Student: One threonine on this target sits in a loop, and seven different residues of the starting binder touch it. I'd like to learn what the surface around it asks for. The target is a YCII-related domain-containing protein from Paraburkholderia, and the binder is a nanobody.
Target sequence: MNLSDSARLLLRQMLQKPLYVVVRVPNDMSRFDELIEDHLKWAIAAEGRGELFASGPFFDERGEPGTSGGMSILRATSIEEVQTILSDDPFIQEKVYTASIRKWLLMEGGITVNLRFADRSYTLE
Starting binder sequence: EVQLVESGGGLVQAGGSLRLSCVASGITIGNSRMAWYRQPPGNERDWVATINRGSTRYADSVKGRFTVSRDNAKNTLYLQMNSLEPEDTATYYCWDDDNYIWGQGTLVTVSS

Backbone model:
Amino acid sequence: MNLSDSARLLLRQMLQKPLYVVVRVPNDMSRFDELIEDHLKWAIAAEGRGELFASGPFFDERGEPGTSGGMSILRATSIEEVQTILSDDPFIQEKVYTASIRKWLLMEGGITVNLRFADRSYTLE
Amino acid sequence: EVQLVESGGGLVQAGGSLRLSCVASGITIGNSRMAWYRQPPGNERDWVATINRGSTRYADSVKGRFTVSRDNAKNTLYLQMNSLEPEDTATYYCWDDDNYIWGQGTLVTVSS
């Protein structure tokens, strides 16, 4: 890859945080309703362990979320670690979804946090 | 200068134990995501264990035998290796995932 000096400078200024993108691909949806609560508990636990950077379902063609798979972005150091984290997810254990894993470099974007002291609230943008 | 320096490697008989240390200088490793990797002779570097804010994960091949921990007062990451097998022979590396720093490695040889 031949980058100009100005392009190299721009890239060096960016965050460059390696993460893992996990796409949940529908496989056998017959147990989805049975297992969704336990899947959500897995996600909350992974968040509490610092393993989950961001996560959520895809929308289907009718504009409804929840049953067309989803995406989780994980903090992990290797593909094998990602597989270990996913092994506790009931949707993966019971093959409701299969997992597609790609290493991803987070470079640009942002989030704004607005905090209000008067009512101890926040908003995210 | 920021450095991670591993120590504690050596020659050990199968069934034995070793404790590896990774001392950080130039940074504080307190809540960093830290990991151990190993590179067997002639092979790729493999993930062994991760510690993040007290949560730990282990490769299947070492689960139940190895324990990762840290001592913030000493700015040091540890790997306690028990029930060692010849397949554990490798150079072991410390990795700081927040700062993107590798240590230089320490050799562990497990003889049968």
């Amino acid at each position: 890859m031949n980058l100009s000096d100005s392009a190299r400078l721009l890239l060096r200024q960016m965050l460059q945080k390696p993460l893992y993108v996990v796409v949940r691909v529908p496989n056998d949806m017959s147990r989805f309703d049975e297992l969704i609560e336990d899947h959500l508990k897995w996600a909350i636990a992974a968040e509490g362990r610092g393993e989950l950077f961001a996560s959520g379902p895809f929308f289907d063609e009718r504009g409804e979320p929840g049953t067309s798979g989803g995406m989780s972005i994980l903090r992990a150091t290797s593909i094998e670690e990602v597989q270990t984290i996913l092994s506790d997810d009931p949707f993966i254990q019971e093959k409701v979804y299969t997992a597609s894993i790609r290493k991803w470099l987070l470079m640009e974007g942002g989030i704004t946090v607005n905090l209000r002291f008067a009512d101890r609230s926040y908003t995210l943008e | 200068e920021v450095q991670l320096v591993e120590s504690g490697g050596g020659l050990v008989q199968a069934g034995g134990s070793l404790r590896l240390s990774c001392v950080a200088s130039g940074i504080t490793i307190g809540n960093s995501r830290m990991a151990w990797y190993r590179q067997p002779p002639g092979n790729e570097r493999d993930w062994v264990a991760t510690i993040n804010r007290g949560s730990t994960r282990y490769a299947d091949s070492v689960k139940g035998r190895f324990t990762v921990s840290r001592d913030n007062a000493k700015n040091t990451l540890y790997l306690q290796m028990n029930s060692l097998e010849p397949e554990d022979t490798a150079t072991y590396y410390c990795w700081d995932d927040d700062n993107y720093i590798w240590g230089q490695g320490t050799l562990v040889t497990v003889s049968s």

Tutor: That threonine is Thr77. Around it lie Arg75 in the same loop, Glu80 and Glu81 on a helix, Arg49 at the end of another helix with Gly50 just after it, and Gln16 and Pro18 at one edge. The site is polar and carries both charges. Any effect on binding described here is a computational prediction, and the structures are computed too; nothing has been measured in a laboratory. Binder residues are numbered straight along the chain, not by an antibody scheme. The starting binder is our first template, and a replacement is kept only if its design ranks better than the template.

Student: Start in CDR3, with Asp98Phe. What does the aspartate do in the template?

Tutor: Very little: it only grazes the target's Lys17. With phenylalanine, the design ranks level with the template, which stays. Phe98 makes no steady contact with the target. Probably the position is too far out for its side chain to matter much in this template.

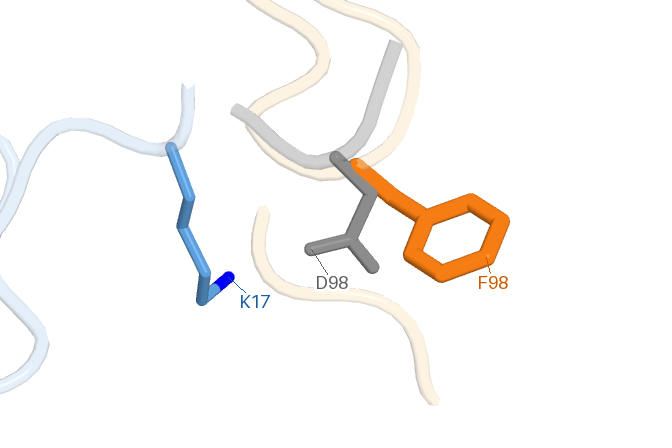
Asp98Phe in close-up, with the target's Lys17. Dashes in these pictures mark polar contacts in a single prediction; a bond that most other predictions lack is treated as absent in the text.

Student: Next, Tyr100Met, also in CDR3. The tyrosine's side chain hydrogen-bonds to the backbone of the target's Gln16 and rests against Pro18.

Tutor: Predicted affinity holds steady, so the template is unchanged. Met100 lies against Gln16 and Lys17 instead. Elsewhere, Trp95 and Asp97 lose their contact with Thr77, while Arg57 gains one with Thr84. The tyrosine's hydrogen bond seems to be worth little in the prediction, perhaps because other contacts make up for it.

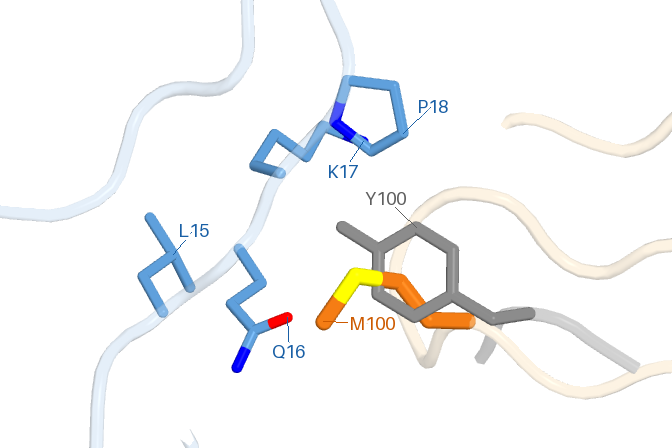
Tyr100Met in close-up, with the target's Leu15, Gln16, Lys17 and Pro18.

Student: Now CDR2, with Thr50Asp. The two side chains are similar in size, but one is charged.

Tutor: Thr50 hydrogen-bonds to the target's Thr77 and Glu81 and also packs against Glu81. The aspartate design ranks far worse, and the template stands. The model no longer places the binder with confidence, so there are no new contacts to interpret. A likely reason is that a negative charge is unwelcome so close to Glu81.

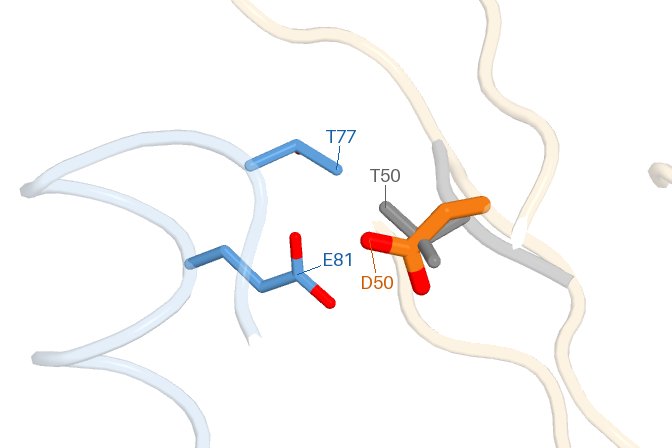
Thr50Asp in close-up, with the variant laid onto the earlier design's pose and the target's Thr77 and Glu81 shown.

Student: Then Arg33Tyr in CDR1. What does the arginine contribute?

Tutor: A good deal. It forms a salt bridge with the target's Glu81, hydrogen-bonds to the backbone of Gly50, and packs on Arg75 and Thr77. The tyrosine design is a poorer predicted binder, and the template remains. Its pose is uncertain too, so the new contacts can't be read. The loss would fit tyrosine having no charge to offer Glu81, though that is only an inference.

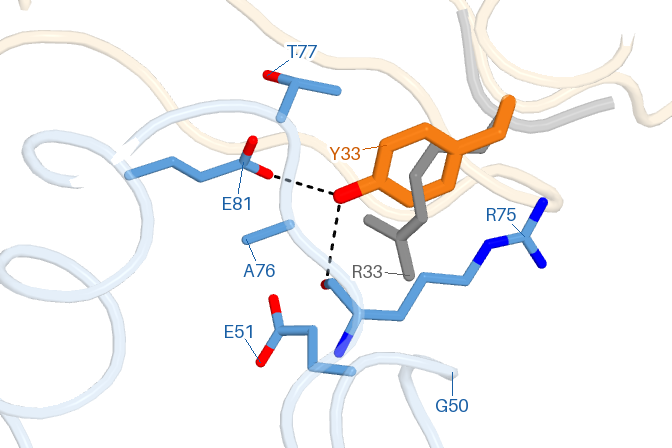
Arg33Tyr in close-up, with the target's Gly50, Glu51, Arg75, Ala76, Thr77 and Glu81.

Student: Ser55His, in CDR2, puts a larger ring where a small serine lies against the target's Arg49.

Tutor: There is no predicted gain or loss, and the template carries on. His55 still lies against Arg49 and reaches nothing new. The extra size apparently buys no additional interaction.

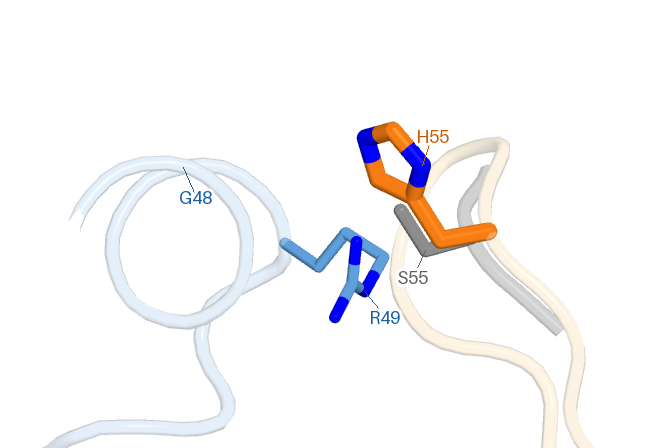
Ser55His in close-up, with the target's Gly48 and Arg49.

Student: What about Arg53Asn, two positions earlier?

Tutor: Arg53 just brushes the target's Gly50. Replacing it leaves the ranking about where it was, so the template keeps its arginine. Asn53 has no steady contact with the target. With so little contact to begin with, there was probably little to lose.

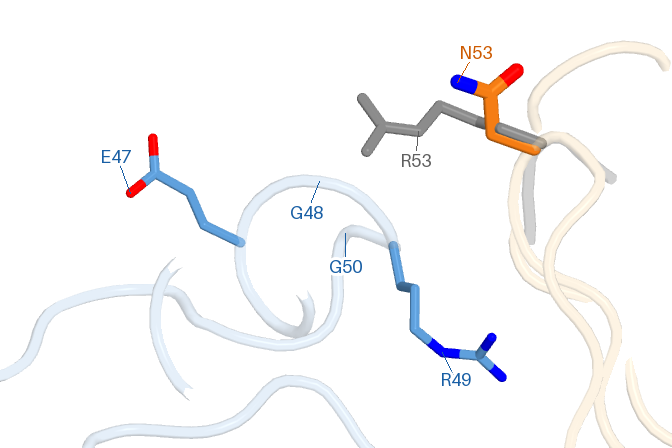
Arg53Asn in close-up, with the target's Glu47, Gly48, Arg49 and Gly50.

Student: Back to position 100, this time with Tyr100Leu. It again removes the hydrogen bond to the backbone of Gln16, and the packing on Pro18 is at stake.

Tutor: In silico, this design performs on a par with the template, which is retained. Leu100 only skims Gln16 and Pro18. Trp95 also loses its contact with Thr77, while Arg57 picks up Thr84. Like the methionine, this suggests that the predicted interface does not lean heavily on Tyr100.

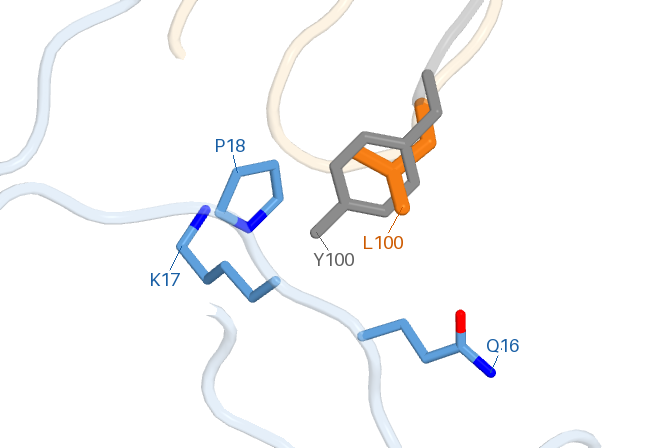
Tyr100Leu in close-up, with the target's Gln16, Lys17 and Pro18.

Student: If a negative charge at position 50 sits badly beside Glu81, would a positive one do well? The replacement is Thr50Lys.

Tutor: It is a sensible question, since Thr50 still bonds to Thr77 and Glu81 in the template. Yet predicted affinity falls sharply, and the threonine stays. Once more the model finds no pose it trusts. Opposite charge alone evidently doesn't rescue the position; lysine's length may be part of the problem.

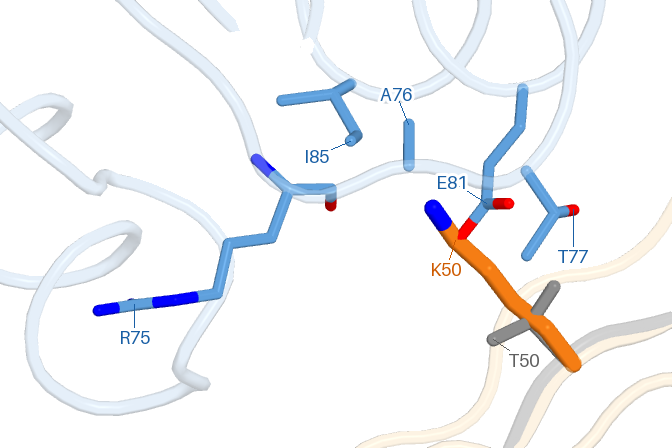
Thr50Lys in close-up, with the variant laid onto the earlier design's pose and the target's Arg75, Ala76, Thr77, Glu81 and Ile85 shown.

Student: Trp95Phe, in CDR3, trades one aromatic residue for a smaller one. The tryptophan packs on Thr77.

Tutor: The two designs rank about equally, so the template is not replaced. Phe95 has no steady contact with the target, probably because its ring is smaller. That the ranking survives suggests Thr77 is well enough covered by its other neighbors.

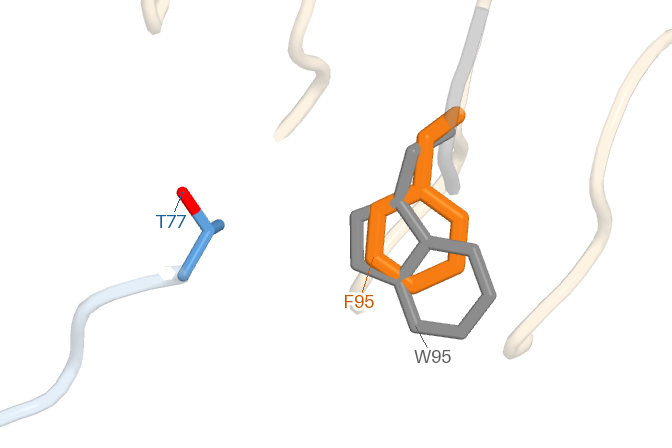
Trp95Phe in close-up, with the target's Thr77.

Student: Ala59Lys is at the end of CDR2. Does the alanine do anything there?

Tutor: It hardly reaches the target's Glu80. The lysine design ranks better and becomes the new template. Lys59 packs on Glu80 and forms a salt bridge with it. Asp46 of the binder now also lies near Glu80, a like charge that should not help. The probable reason for the gain is simple: a positive side chain now faces an acidic residue that alanine left almost unused.

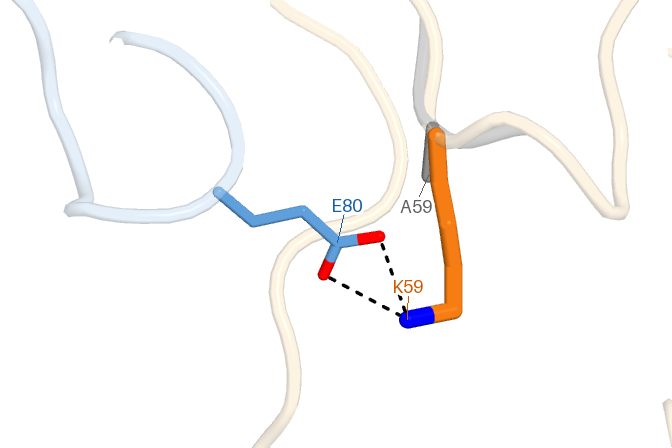
Ala59Lys in close-up, with the target's Glu80.

Student: With Lys59 in place, position 33 comes up again, as Arg33Trp.

Tutor: In this template Arg33 hydrogen-bonds to the backbone of Gly50 and Arg75 and packs on Arg75 and Thr77, but its charge also sits close to that of Arg75. The tryptophan design outperforms the template in silico and takes its place. Trp33 packs on Gly50, Glu51 and Arg75, and the binder's Asp97 and Asp98 both gain salt bridges with Arg75. One inference is that removing a positive charge next to Arg75 helps, while the broad tryptophan surface keeps the contact. Tyrosine removed that charge too and ranked worse, so losing the arginine is not enough by itself.

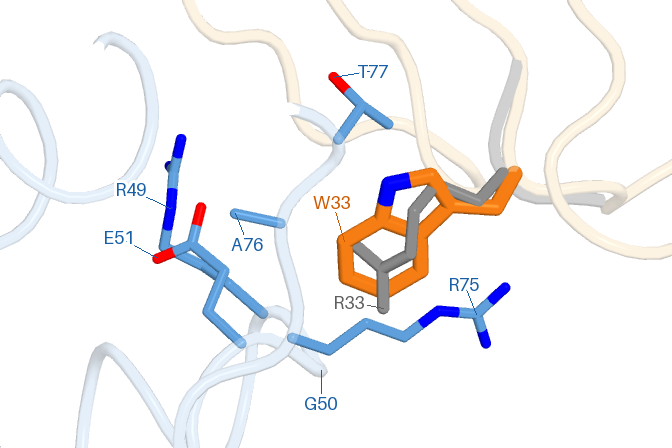
Arg33Trp in close-up, with the target's Arg49, Gly50, Glu51, Arg75, Ala76 and Thr77.

Student: Gly54Tyr is next, at the tip of CDR2. Glycine has no side chain to speak of.

Tutor: Right, and it makes no steady contact with the target. With tyrosine there, predicted affinity rises, and this design is the template from here on. Tyr54 packs on Arg49 and Gly50. Nearby, Ser55 gains a hydrogen bond to the backbone of Arg49, and Arg57 packs on Glu51. A large aromatic side chain probably fills space that glycine left open.

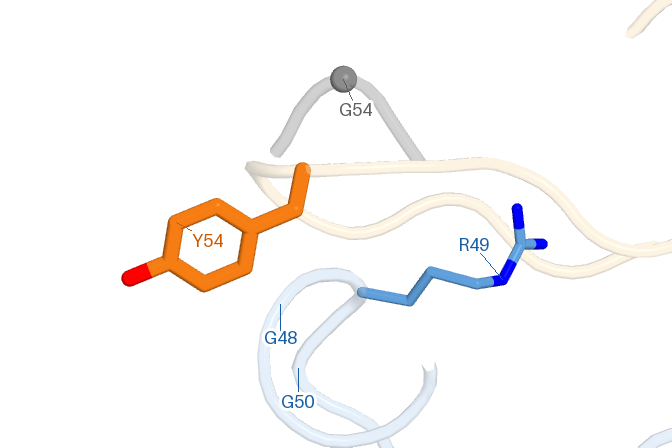
Gly54Tyr in close-up, with the old binder laid onto the new pose and the target's Gly48, Arg49 and Gly50 shown.

Student: Could an aromatic residue also work at position 50? That would be Thr50Tyr.

Tutor: Thr50 has kept its hydrogen bonds to Thr77 and Glu81 and its packing on Glu81. The tyrosine design is a much poorer predicted binder, so the template keeps Thr50. No dependable pose comes out of the model. Tyrosine is uncharged and can hydrogen-bond, so bulk is the likelier trouble here.

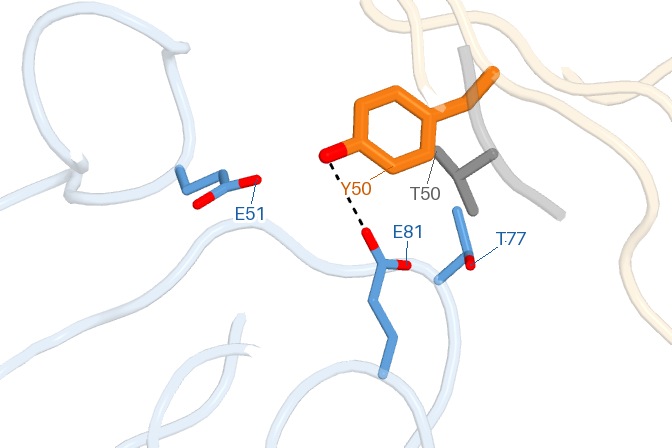
Thr50Tyr in close-up, with the target's Glu51, Thr77 and Glu81.

Student: Asp97Lys reverses a charge in CDR3. What is Asp97 doing by now?

Tutor: It holds a salt bridge with the target's Arg75 and packs on Thr77. Reversing the charge brings a large predicted loss, and the template is kept. Lys97 still packs on Thr77 and hydrogen-bonds to the backbone of Pro18, but Asp98 loses its own salt bridge with Arg75. The likely cause is a positive charge placed where Arg75 favors a negative one.

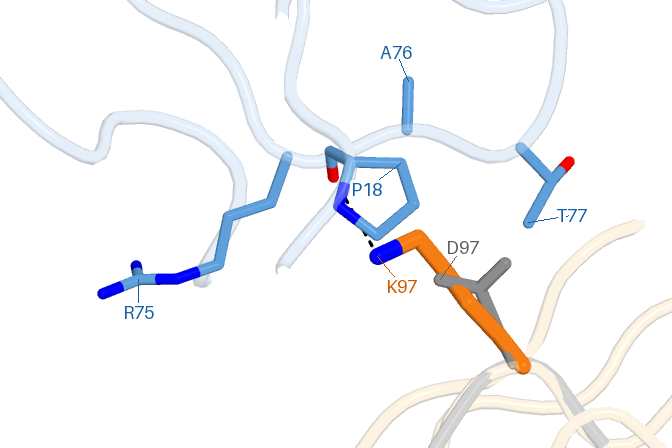
Asp97Lys in close-up, with the target's Pro18, Arg75, Ala76 and Thr77.

Student: Now three replacements arrive together: Ser32Asn in CDR1, Ser55Arg in CDR2 and Tyr100Glu in CDR3.

Tutor: In the template Ser32 has no steady contact, Ser55 packs on Arg49 and hydrogen-bonds to its backbone, and Tyr100 has its usual contacts with Gln16 and Pro18. The combined design ranks better and becomes the template. Arg55 forms salt bridges with Glu51 and Glu81 and packs on Arg49 and Glu51. Asn32 still reaches nothing steadily, and Glu100 only grazes Gln16 and Pro18. The new salt bridges make Arg55 the most plausible contributor, but the three came as a set, so the gain can't be assigned to any one of them.

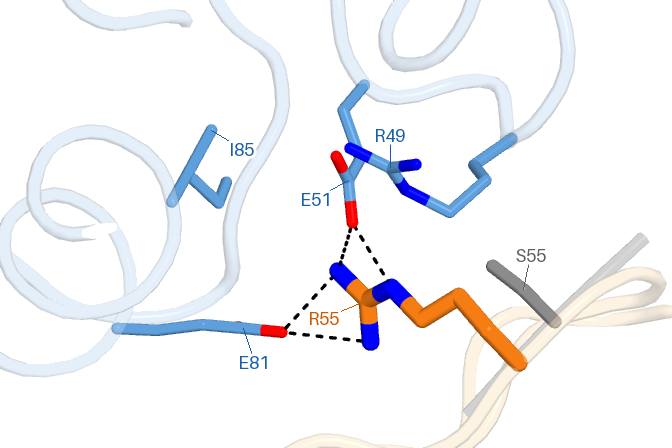
Ser55Arg in close-up, with the target's Arg49, Glu51, Glu81 and Ile85.

Student: Arg55Tyr changes that position on its own. Does the arginine matter?

Tutor: The salt bridges with Glu51 and Glu81 are what it stands to lose, along with its packing on Arg49. The tyrosine design badly underperforms in silico, so Arg55 stays in the template. The model can't settle on a pose, which leaves the new contacts unknown. Tyrosine has no positive charge to offer the two glutamates, and that probably accounts for much of the loss.

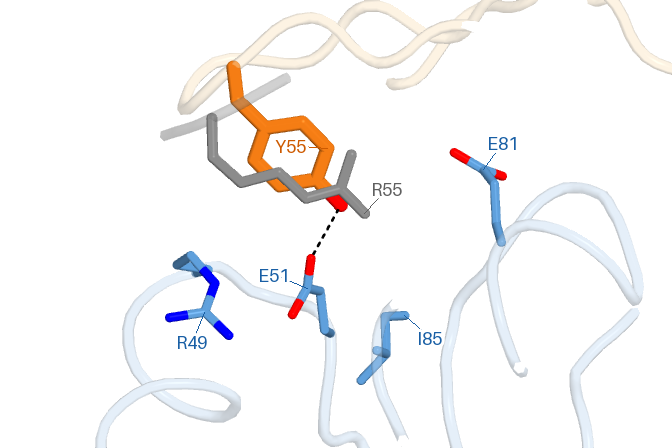
Arg55Tyr in close-up, with the target's Arg49, Glu51, Glu81 and Ile85.

Student: Asp97Phe removes the charge at position 97 without reversing it.

Tutor: Asp97 still pairs with Arg75 and packs on Thr77 in this template. With phenylalanine the design ranks far worse, and the aspartate is retained. No confident placement emerges. Together with the lysine result, this suggests that position 97 needs its negative charge opposite Arg75, and that avoiding a positive one is not sufficient.

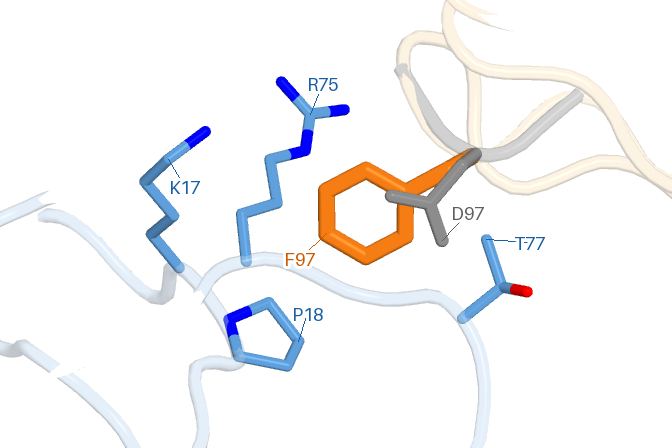
Asp97Phe in close-up, with the variant laid onto the earlier design's pose and the target's Lys17, Pro18, Arg75 and Thr77 shown.

Student: And Tyr58Lys, in CDR2?

Tutor: Tyr58 comes only marginally near the target's Thr84. The lysine design is neither a better nor a poorer predicted binder, and the template keeps its tyrosine. Lys58 has the same faint contact with Thr84, and Thr50 no longer packs on Thr77. A side chain at the margin probably has little influence, whatever its charge.

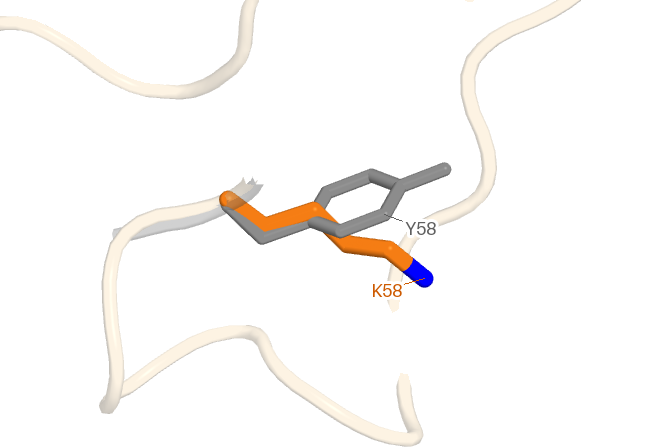
Tyr58Lys in close-up; no target residue is close enough to be drawn.

Student: So which design comes out on top, and how does it differ from the start?

Tutor: The one carrying Ser32Asn, Arg33Trp, Gly54Tyr, Ser55Arg, Ala59Lys and Tyr100Glu. It ranks far better than the starting binder, and its interface is modelled with confidence.
Final binder sequence: EVQLVESGGGLVQAGGSLRLSCVASGITIGNNWMAWYRQPPGNERDWVATINRYRTRYKDSVKGRFTVSRDNAKNTLYLQMNSLEPEDTATYYCWDDDNEIWGQGTLVTVSS

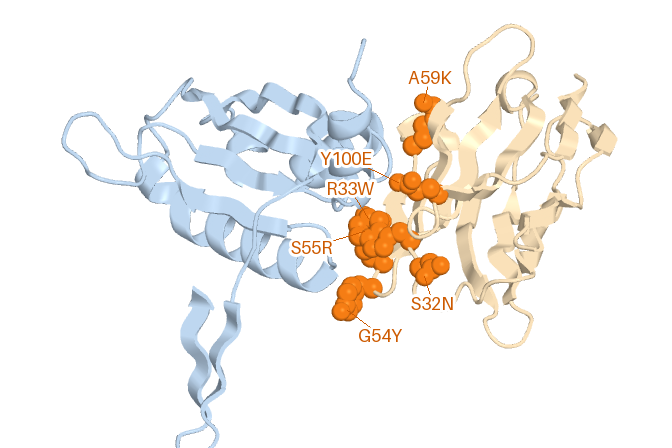
The whole final complex, with the target in pale blue, the binder in pale orange, and the side chains that differ from the start as orange spheres.

Student: What, then, does this target want from a binder?

Tutor: The predictions favor charges matched to the target's own. Its acidic residues call for positive side chains: Lys59 meets Glu80, Arg55 meets Glu51 and Glu81, and Arg57, never varied here, pairs with Glu51 and Asp88. Position 55 shows the need most clearly once arginine is there, because tyrosine then costs a great deal. Histidine in place of the original serine left the ranking about the same.

Arg75 calls for the opposite. Asp97 should stay negative, since both lysine and phenylalanine are heavily penalized. Asp98 also pairs with Arg75 in the final model, but it was replaced only in the starting binder, before that contact existed, so its present value is untested.

Around Gly50, broad aromatic side chains are favored at two positions. Trp33 covers Gly50, Glu51 and Arg75, and Tyr54 covers Gly48, Arg49 and Gly50. The choice of aromatic matters: tyrosine at 33 ranked worse than arginine, although it was tried in an earlier template than tryptophan.

Thr50 is the position to leave alone. It sits against Thr77 and Glu81, and aspartate, lysine and tyrosine all bring large predicted losses. A small, uncharged, polar side chain fits all three results; charge or bulk is what to avoid.

The edges are more forgiving. Single replacements at 53, 58, 95 and 100 left the ranking about the same, though most were tried only in the starting binder. Glu100 and Asn32 came in alongside Arg55, so whether either helps remains open. For a next design, the predictions favor protecting Thr50, Arg55 and Asp97 first, and experimenting at those edges.